Researcher: How does a helical binder grip an exposed sheet where greasy side chains sit among charged and polar ones? That is the problem at this site on the bacterial iron-sulfur cluster assembly protein CyaY.

The target is: MDQHEFMQLADQCLARAAAWLEQLDPDEVDYLTGDGVLTMEFGDGSRFVLSRQSATSQIWLAASAAGLHYTYDAASRQWLDDKHGDQLFSRLNKLVADKLGHPVAQ

The starting binder is: GEEEELEELEKILLEKLKRYLEEMGVSEEIQQEFINLFQKLVRLYRHGSPNFNFAKMRQVFEIVEIFVKDYAESQAEEEQ

Co-folded model of the target and the binder:
Amino acid sequence: MDQHEFMQLADQCLARAAAWLEQLDPDEVDYLTGDGVLTMEFGDGSRFVLSRQSATSQIWLAASAAGLHYTYDAASRQWLDDKHGDQLFSRLNKLVADKLGHPVAQ
Amino acid sequence: GEEEELEELEKILLEKLKRYLEEMGVSEEIQQEFINLFQKLVRLYRHGSPNFNFAKMRQVFEIVEIFVKDYAESQAEEEQ
Repeated sequence: MDQHEFMQLADQCLARAAAWLEQLDPDEVDYLTGDGVLTMEFGDGSRFVLSRQSATSQIWLAASAAGLHYTYDAASRQWLDDKHGDQLFSRLNKLVADKLGHPVAQ
Repeated sequence: GEEEELEELEKILLEKLKRYLEEMGVSEEIQQEFINLFQKLVRLYRHGSPNFNFAKMRQVFEIVEIFVKDYAESQAEEEQ
């Protein structure tokens, strides 16, 4: 994948995450985005971070002391975790729901 | 004042990050990516959060440390 295509897909991914977070209660989770980074802040003061990483052509997620790497899979049109093949938005939805203590819409 | 103290802490944490990256064996090119990430996060929070403070800046540093550790572990596994 060339870097122009990576940057477009990664920024679309971050924009999708932002649009999803915007639908949630800002008193439970607030977010900031810019320069290929999206941050989440929760009521307990903890934070998750999504960052595009052009050097590796990946999106990185830092959540609850764990770092996760996602690579775009053109066949499925999804960002998949290097180690387990999990989908980024499925994992992010679960992580946020666990942090909030209740299910959240996808 | 407090703005100057936050700037001083940022400089201290940047130097600590550079040392950590060197200790972890990260190439100079990739080191610059992590340095840029830390600075982007600090700017994003300072612009978007008027209550940004020393504790939150230290949290940003810890987040970047998670990324560095995970990256370095991935490189070690790939080389095997």

Modeller: The binder lays its second and third helices across the sheet, covering the target's Val49 and Trp60 and meeting its Arg47. All structures and binding effects here are computed, so however plausible, they are not measurements. Each design makes swaps in the parent sequence, the best binder so far, and is compared with it.

Researcher: What happens with tryptophan in place of Phe34, phenylalanine in place of Leu44 and valine in place of Ser74?

Modeller: The design ranks far worse. Leu44 rests against the target's Leu32 and Thr33, whereas the ring shifts to its Gly34 and Val37, and the binder's Tyr45 loses a hydrogen bond to target Thr39. Trp34 adds contact with target Gln53. Extra bulk may unsettle the helix, though no swap is isolated.

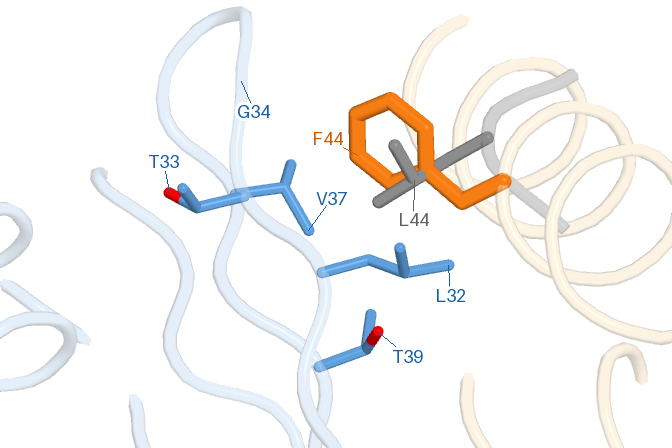
Phenylalanine in place of Leu44 near target Leu32, Gly34 and Val37, with the old side chain gray, the new one orange and target residues blue. Throughout, dashed lines are the polar contacts of just the one model drawn; a bond that most other predictions lack is treated as absent in the text.

Researcher: And arginine in place of Ile30, lysine in place of Tyr45 and asparagine in place of Gly48?

Modeller: This ranks much lower. Lys45 keeps the tyrosine's hydrogen bond to target Thr39 but loses the one to target Arg47, and puts a positive charge beside it. Repulsion may outweigh the closer contact of Arg30 and Asn48 with the target's Ala55 and Leu32, respectively.

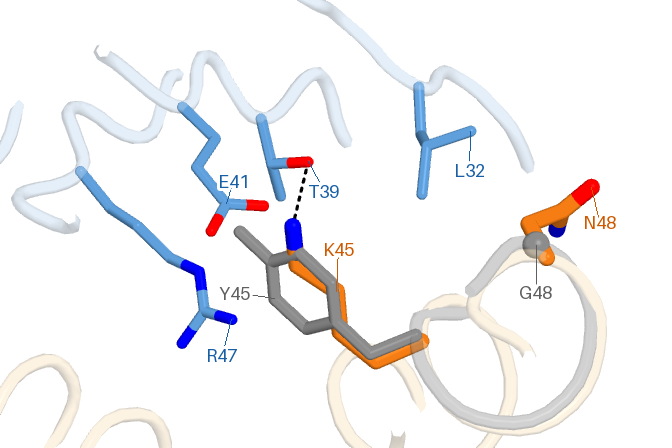
Lysine in place of Tyr45 and asparagine in place of Gly48, near target Leu32, Thr39 and Arg47.

Researcher: What about isoleucine in place of Leu41?

Modeller: The swap is predicted to be harmless, without improving on the parent sequence. Leucine sits against the target's Val37 and Val49, while isoleucine only grazes them, so somewhat looser packing seems tolerable here.

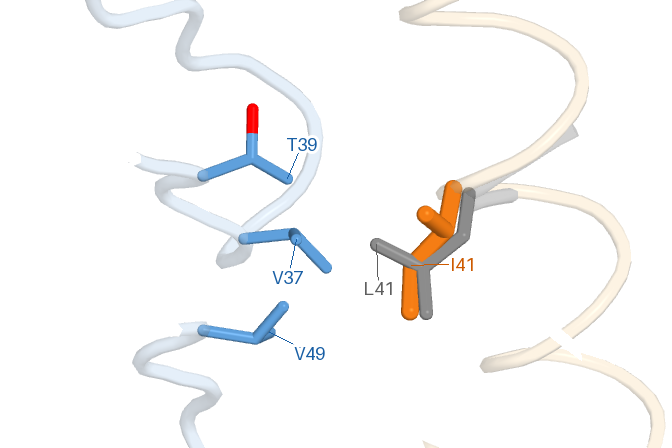
Isoleucine in place of Leu41, beside target Val37, Thr39 and Val49.

Researcher: Valine in place of Glu2?

Modeller: It ranks about the same and is not kept. Neither residue, on the first helix, makes lasting contact with the target. The distant binder residue Asp70 loses its hold on target His69, with no evident cost.

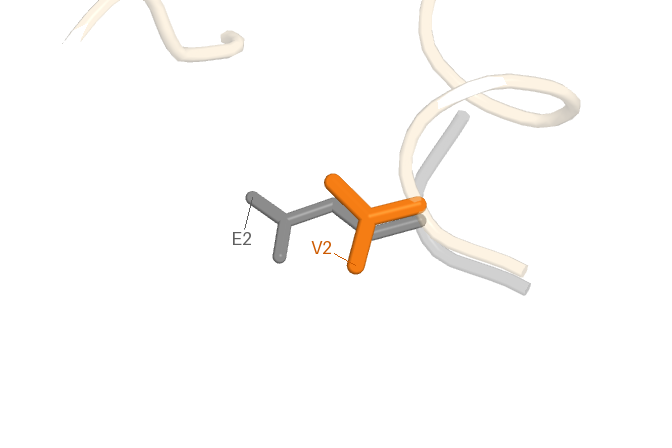
Valine in place of Glu2, with no target residue close enough to draw.

Researcher: Glutamine in place of Ser74?

Modeller: The rank hardly moves, and serine stays. The longer side chain reaches from the third helix to hydrogen-bond with target His69, which serine only brushes. Such a bond may gain little over bonding to water.

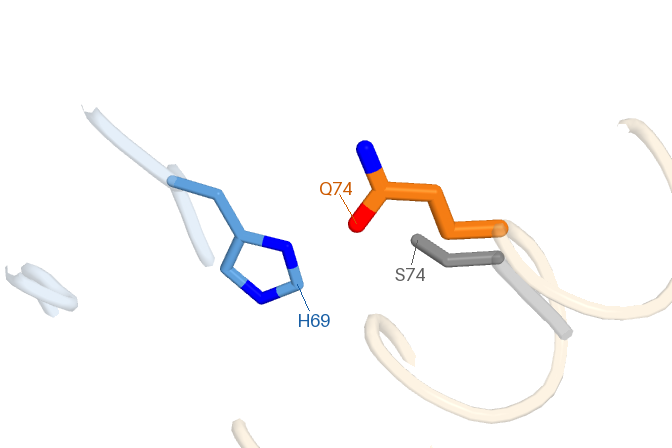
Glutamine in place of Ser74, beside target His69.

Researcher: How about aspartate in place of Glu33, phenylalanine in place of Leu44 and methionine in place of Gln59?

Modeller: That design is predicted to bind far worse. Phe44 again leaves the target's Leu32 and Thr33, and Met59 touches target Arg47 but cannot reproduce glutamine's hydrogen bond. Either loss could outweigh the new bond from Asp33 to the backbone of target Ala55.

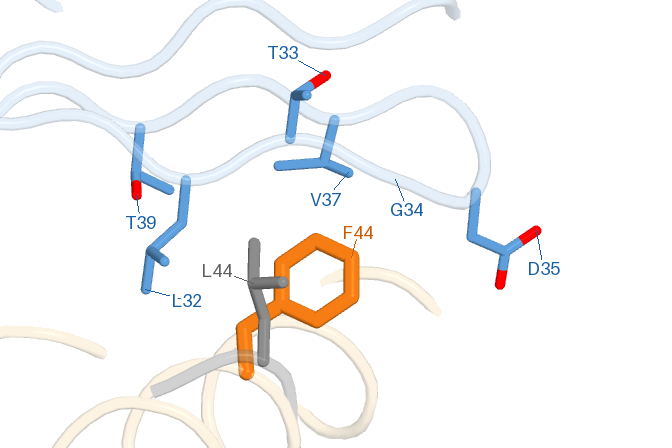
Phenylalanine in place of Leu44, among target Leu32, Thr33, Gly34 and Val37.

Researcher: What comes of isoleucine in place of Phe34, threonine in place of Lys56 and threonine in place of Ser74?

Modeller: This ranks better and becomes the parent sequence. Lys56 holds a positive charge near target Arg47, and the short, neutral threonine plausibly relieves that repulsion. Ile34 still meets target Trp60, while the binder's Glu29 and Ile30 settle against target Ala55. Thr74 makes only glancing contact. The credit belongs to the set.

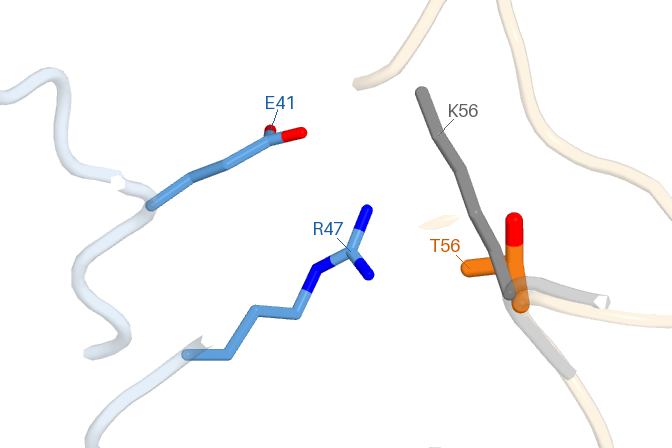
Threonine in place of Lys56, near target Glu41 and Arg47.

Researcher: And valine in place of Tyr45?

Modeller: It ranks higher and is carried forward. Tyrosine lies against the target's Leu32, Thr39 and Arg47 and hydrogen-bonds to the arginine, whereas valine scarcely reaches them. Those losses do not explain a gain. The binder's Leu44 does add contact with target Val37, so a smaller neighbour may let it seat better.

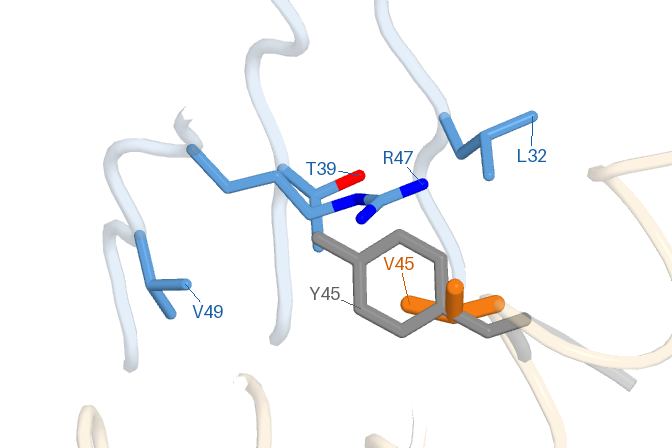
Valine in place of Tyr45, near target Leu32, Thr39 and Arg47.

Researcher: What of phenylalanine in place of Ile63, tyrosine in place of Phe67 and glutamate in place of Asp70?

Modeller: The design ranks worse. Tyr67 gains a hydrogen bond to target Ser51 but gives up the target's Val49 and Leu61. Phe63 and Glu70 find new contacts, yet the binder's Ile34 comes off target Trp60. Larger side chains may disturb the nonpolar centre of the interface.

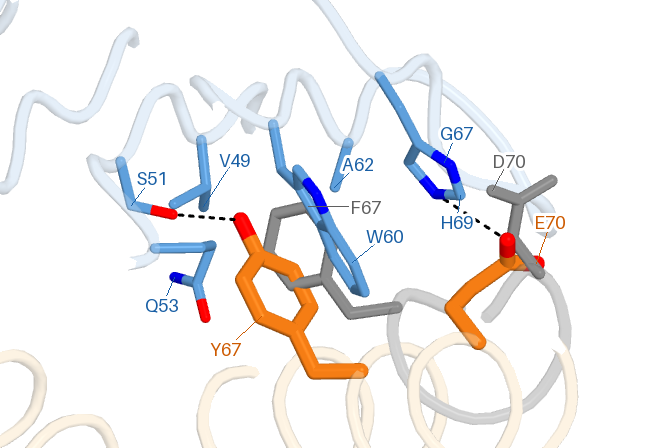
Tyrosine in place of Phe67 and glutamate in place of Asp70, near target Ser51, Trp60 and His69.

Researcher: Alanine in place of Arg19, proline in place of Ser27 and isoleucine in place of Leu41?

Modeller: Together they are predicted to be helpful, and all join the parent sequence. Ile41 keeps target Val49 but lets go of Val37, while the binder's Val45 and Ile63 gain contact with target Arg47. Ala19 and Pro27 have no stable target partner, and isoleucine alone is neutral in the starting binder, so the cause is unclear. Proline might stiffen its loop.

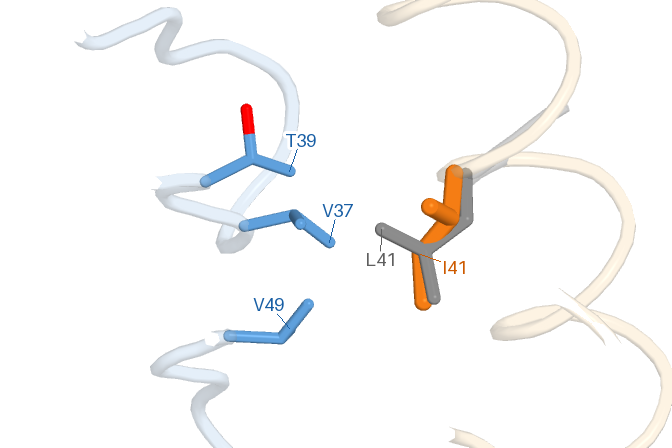
Isoleucine in place of Leu41, facing target Val37, Thr39 and Val49.

Researcher: How do glutamine in place of Glu33, aspartate in place of Leu44 and tyrosine in place of Asp70 fare?

Modeller: They rank far lower. Asp44 gives up leucine's packing against the target's Leu32, Thr33 and Val37 and brings charge to a largely nonpolar patch. Tyr70 forfeits a hydrogen bond to target His69 and a salt bridge to target Lys83. Both look costlier than Gln33, which still bonds to the target's Ser54 and Ala55.

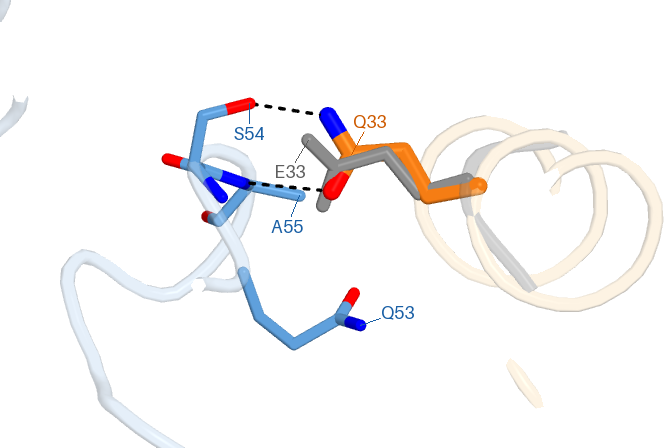
Glutamine in place of Glu33, beside target Gln53, Ser54 and Ala55.

Researcher: And aspartate in place of Asn36, serine in place of Thr74 and alanine in place of Glu78?

Modeller: The rank is essentially unchanged, so the parent sequence stands. Binder positions 36 and 78 have no settled target contact before or after, and Ser74 merely loosens the contact with target His69.

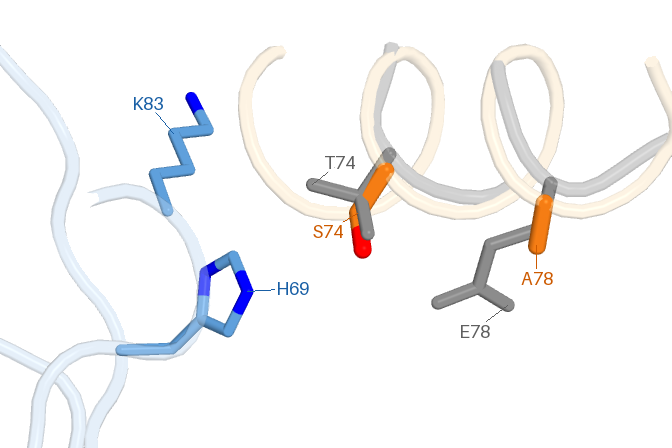
Serine in place of Thr74 and alanine in place of Glu78, near target His69 and Lys83.

Researcher: What about asparagine in place of Leu37, tryptophan in place of Gln59 and phenylalanine in place of Ile66?

Modeller: Predicted binding is much worse. Trp59 loses glutamine's hydrogen bonds to the target's Arg47 and Gly45 backbone. Phe66 abandons the target's Ala62, Ala65 and Ala66, a patch that isoleucine covers. Asn37 forms bonds to the target's Gln53 and Arg52 backbone, apparently too little to compensate.

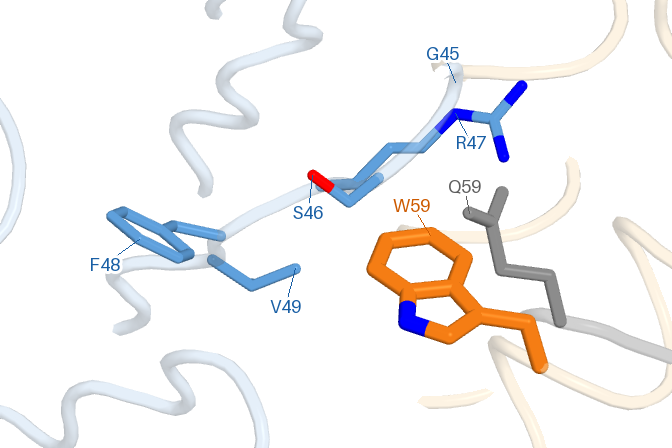
Tryptophan in place of Gln59, near target Gly45, Arg47 and Val49.

Researcher: Methionine in place of Glu33, histidine in place of Leu44 and glutamate in place of Gln59?

Modeller: This combination ranks far worse. Glu59 gains a salt bridge to target Arg47 but drops the bond to target Gly45. Met33 cannot keep glutamate's bonds to the backbone of target Ser54 and Ala55, and the more polar His44 trades target Val37 for a bond to target Gly34. An attractive charge pair does not rescue the set.

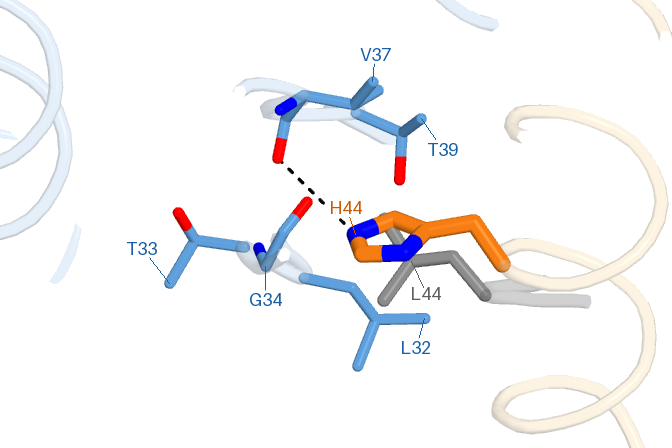
Histidine in place of Leu44, among target Leu32, Thr33, Gly34 and Val37.

Researcher: What follows from methionine in place of Ile30, tyrosine in place of Phe61 and glutamate in place of Thr74?

Modeller: The design ranks about level and is not adopted. Met30 spreads beyond target Thr56 to Gln53, Ala55 and Trp60, but the binder's Glu33 loses target Ser54, perhaps cancelling the gain. Tyr61 stays off the interface, and Glu74 still touches target His69.

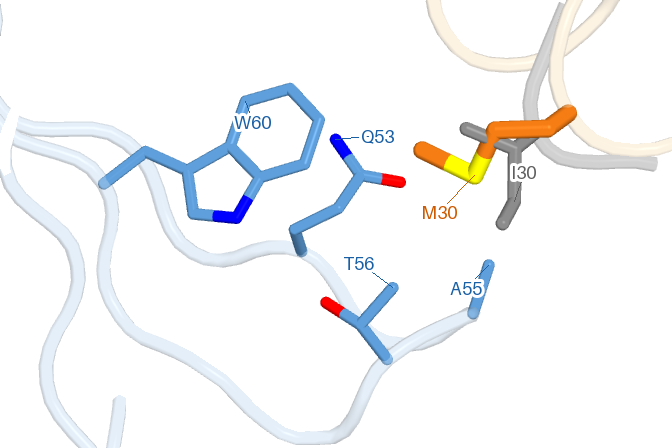
Methionine in place of Ile30, near target Gln53, Ala55, Thr56 and Trp60.

Researcher: And tyrosine in place of Leu37, methionine in place of Ile63 and methionine in place of Phe67?

Modeller: These are predicted to be very harmful together. Met67 retains the target's Trp60, Leu61 and Ala62 but loses its Val49. Tyr37 and Met63 broaden their contacts, while the binder's Ile66 slips off target Ala62. Flexible methionines may fill this space less well than a ring and a branched chain, or the tyrosine may crowd it.

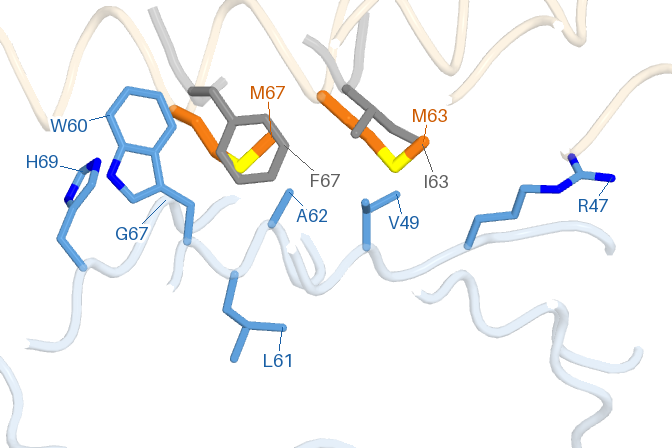
Methionine in place of both Phe67 and Ile63, near target Val49, Trp60 and Ala62.

Researcher: Proline in place of Lys40?

Modeller: It ranks much lower. Lysine forms a salt bridge with target Asp35 and leans on target Val37, whereas proline only skims the aspartate. Proline also lacks a backbone amide hydrogen, so it probably distorts the second helix as well.

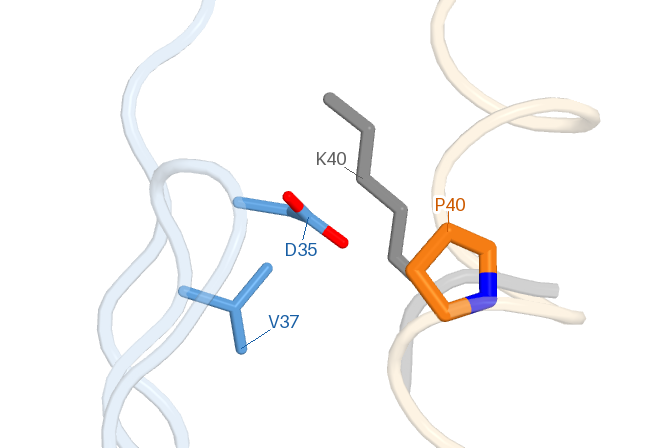
Proline in place of Lys40, beside target Asp35 and Val37.

Researcher: Which design is best overall?

Modeller: The one that carries Ala19, Pro27, Ile34, Ile41, Val45, Thr56 and Thr74. It ranks far better than the start, and its interface is predicted with confidence.

Its sequence is: GEEEELEELEKILLEKLKAYLEEMGVPEEIQQEIINLFQKIVRLVRHGSPNFNFATMRQVFEIVEIFVKDYAETQAEEEQ

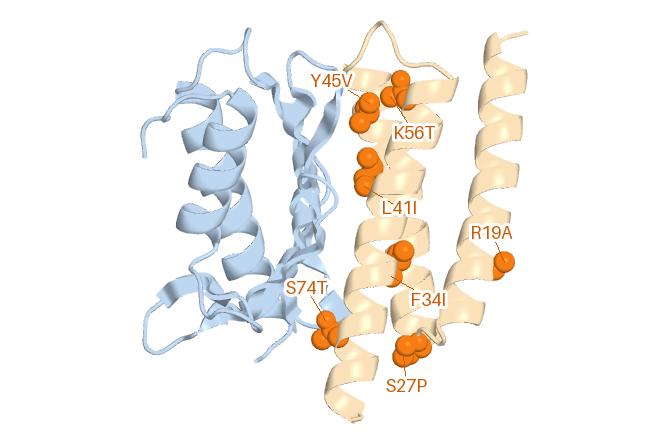
The final complex, with the target pale blue, the binder pale orange and side chains that differ from the start as orange spheres.

Researcher: So what does this target want from a binder?

Modeller: The predictions favor a nonpolar centre. The binder's Phe67 spans target Val49 and Trp60, with Ile41 and Ile63 on the valine and Ile34 and Tyr71 on the tryptophan. On the flanks, binder Leu44 covers target Leu32 and Val37, binder Ile66 covers the alanine patch, and valine is preferred to tyrosine at binder position 45.

Around that centre they favor matched polar groups: binder Glu33 for the backbone of target Ser54 and Ala55, Lys40 for target Asp35, Gln59 for target Gly45 and Arg47, and Asp70 for target His69 and Lys83. Binder position 74 is permissive.

They disfavor proline at binder position 40. On evidence from combined swaps only, they also disfavor lysine near target Arg47, aromatic or charged replacements for binder Leu44, and bulkier or more flexible residues at binder positions 63 and 67. Added contacts seem to offer little when they displace this packing.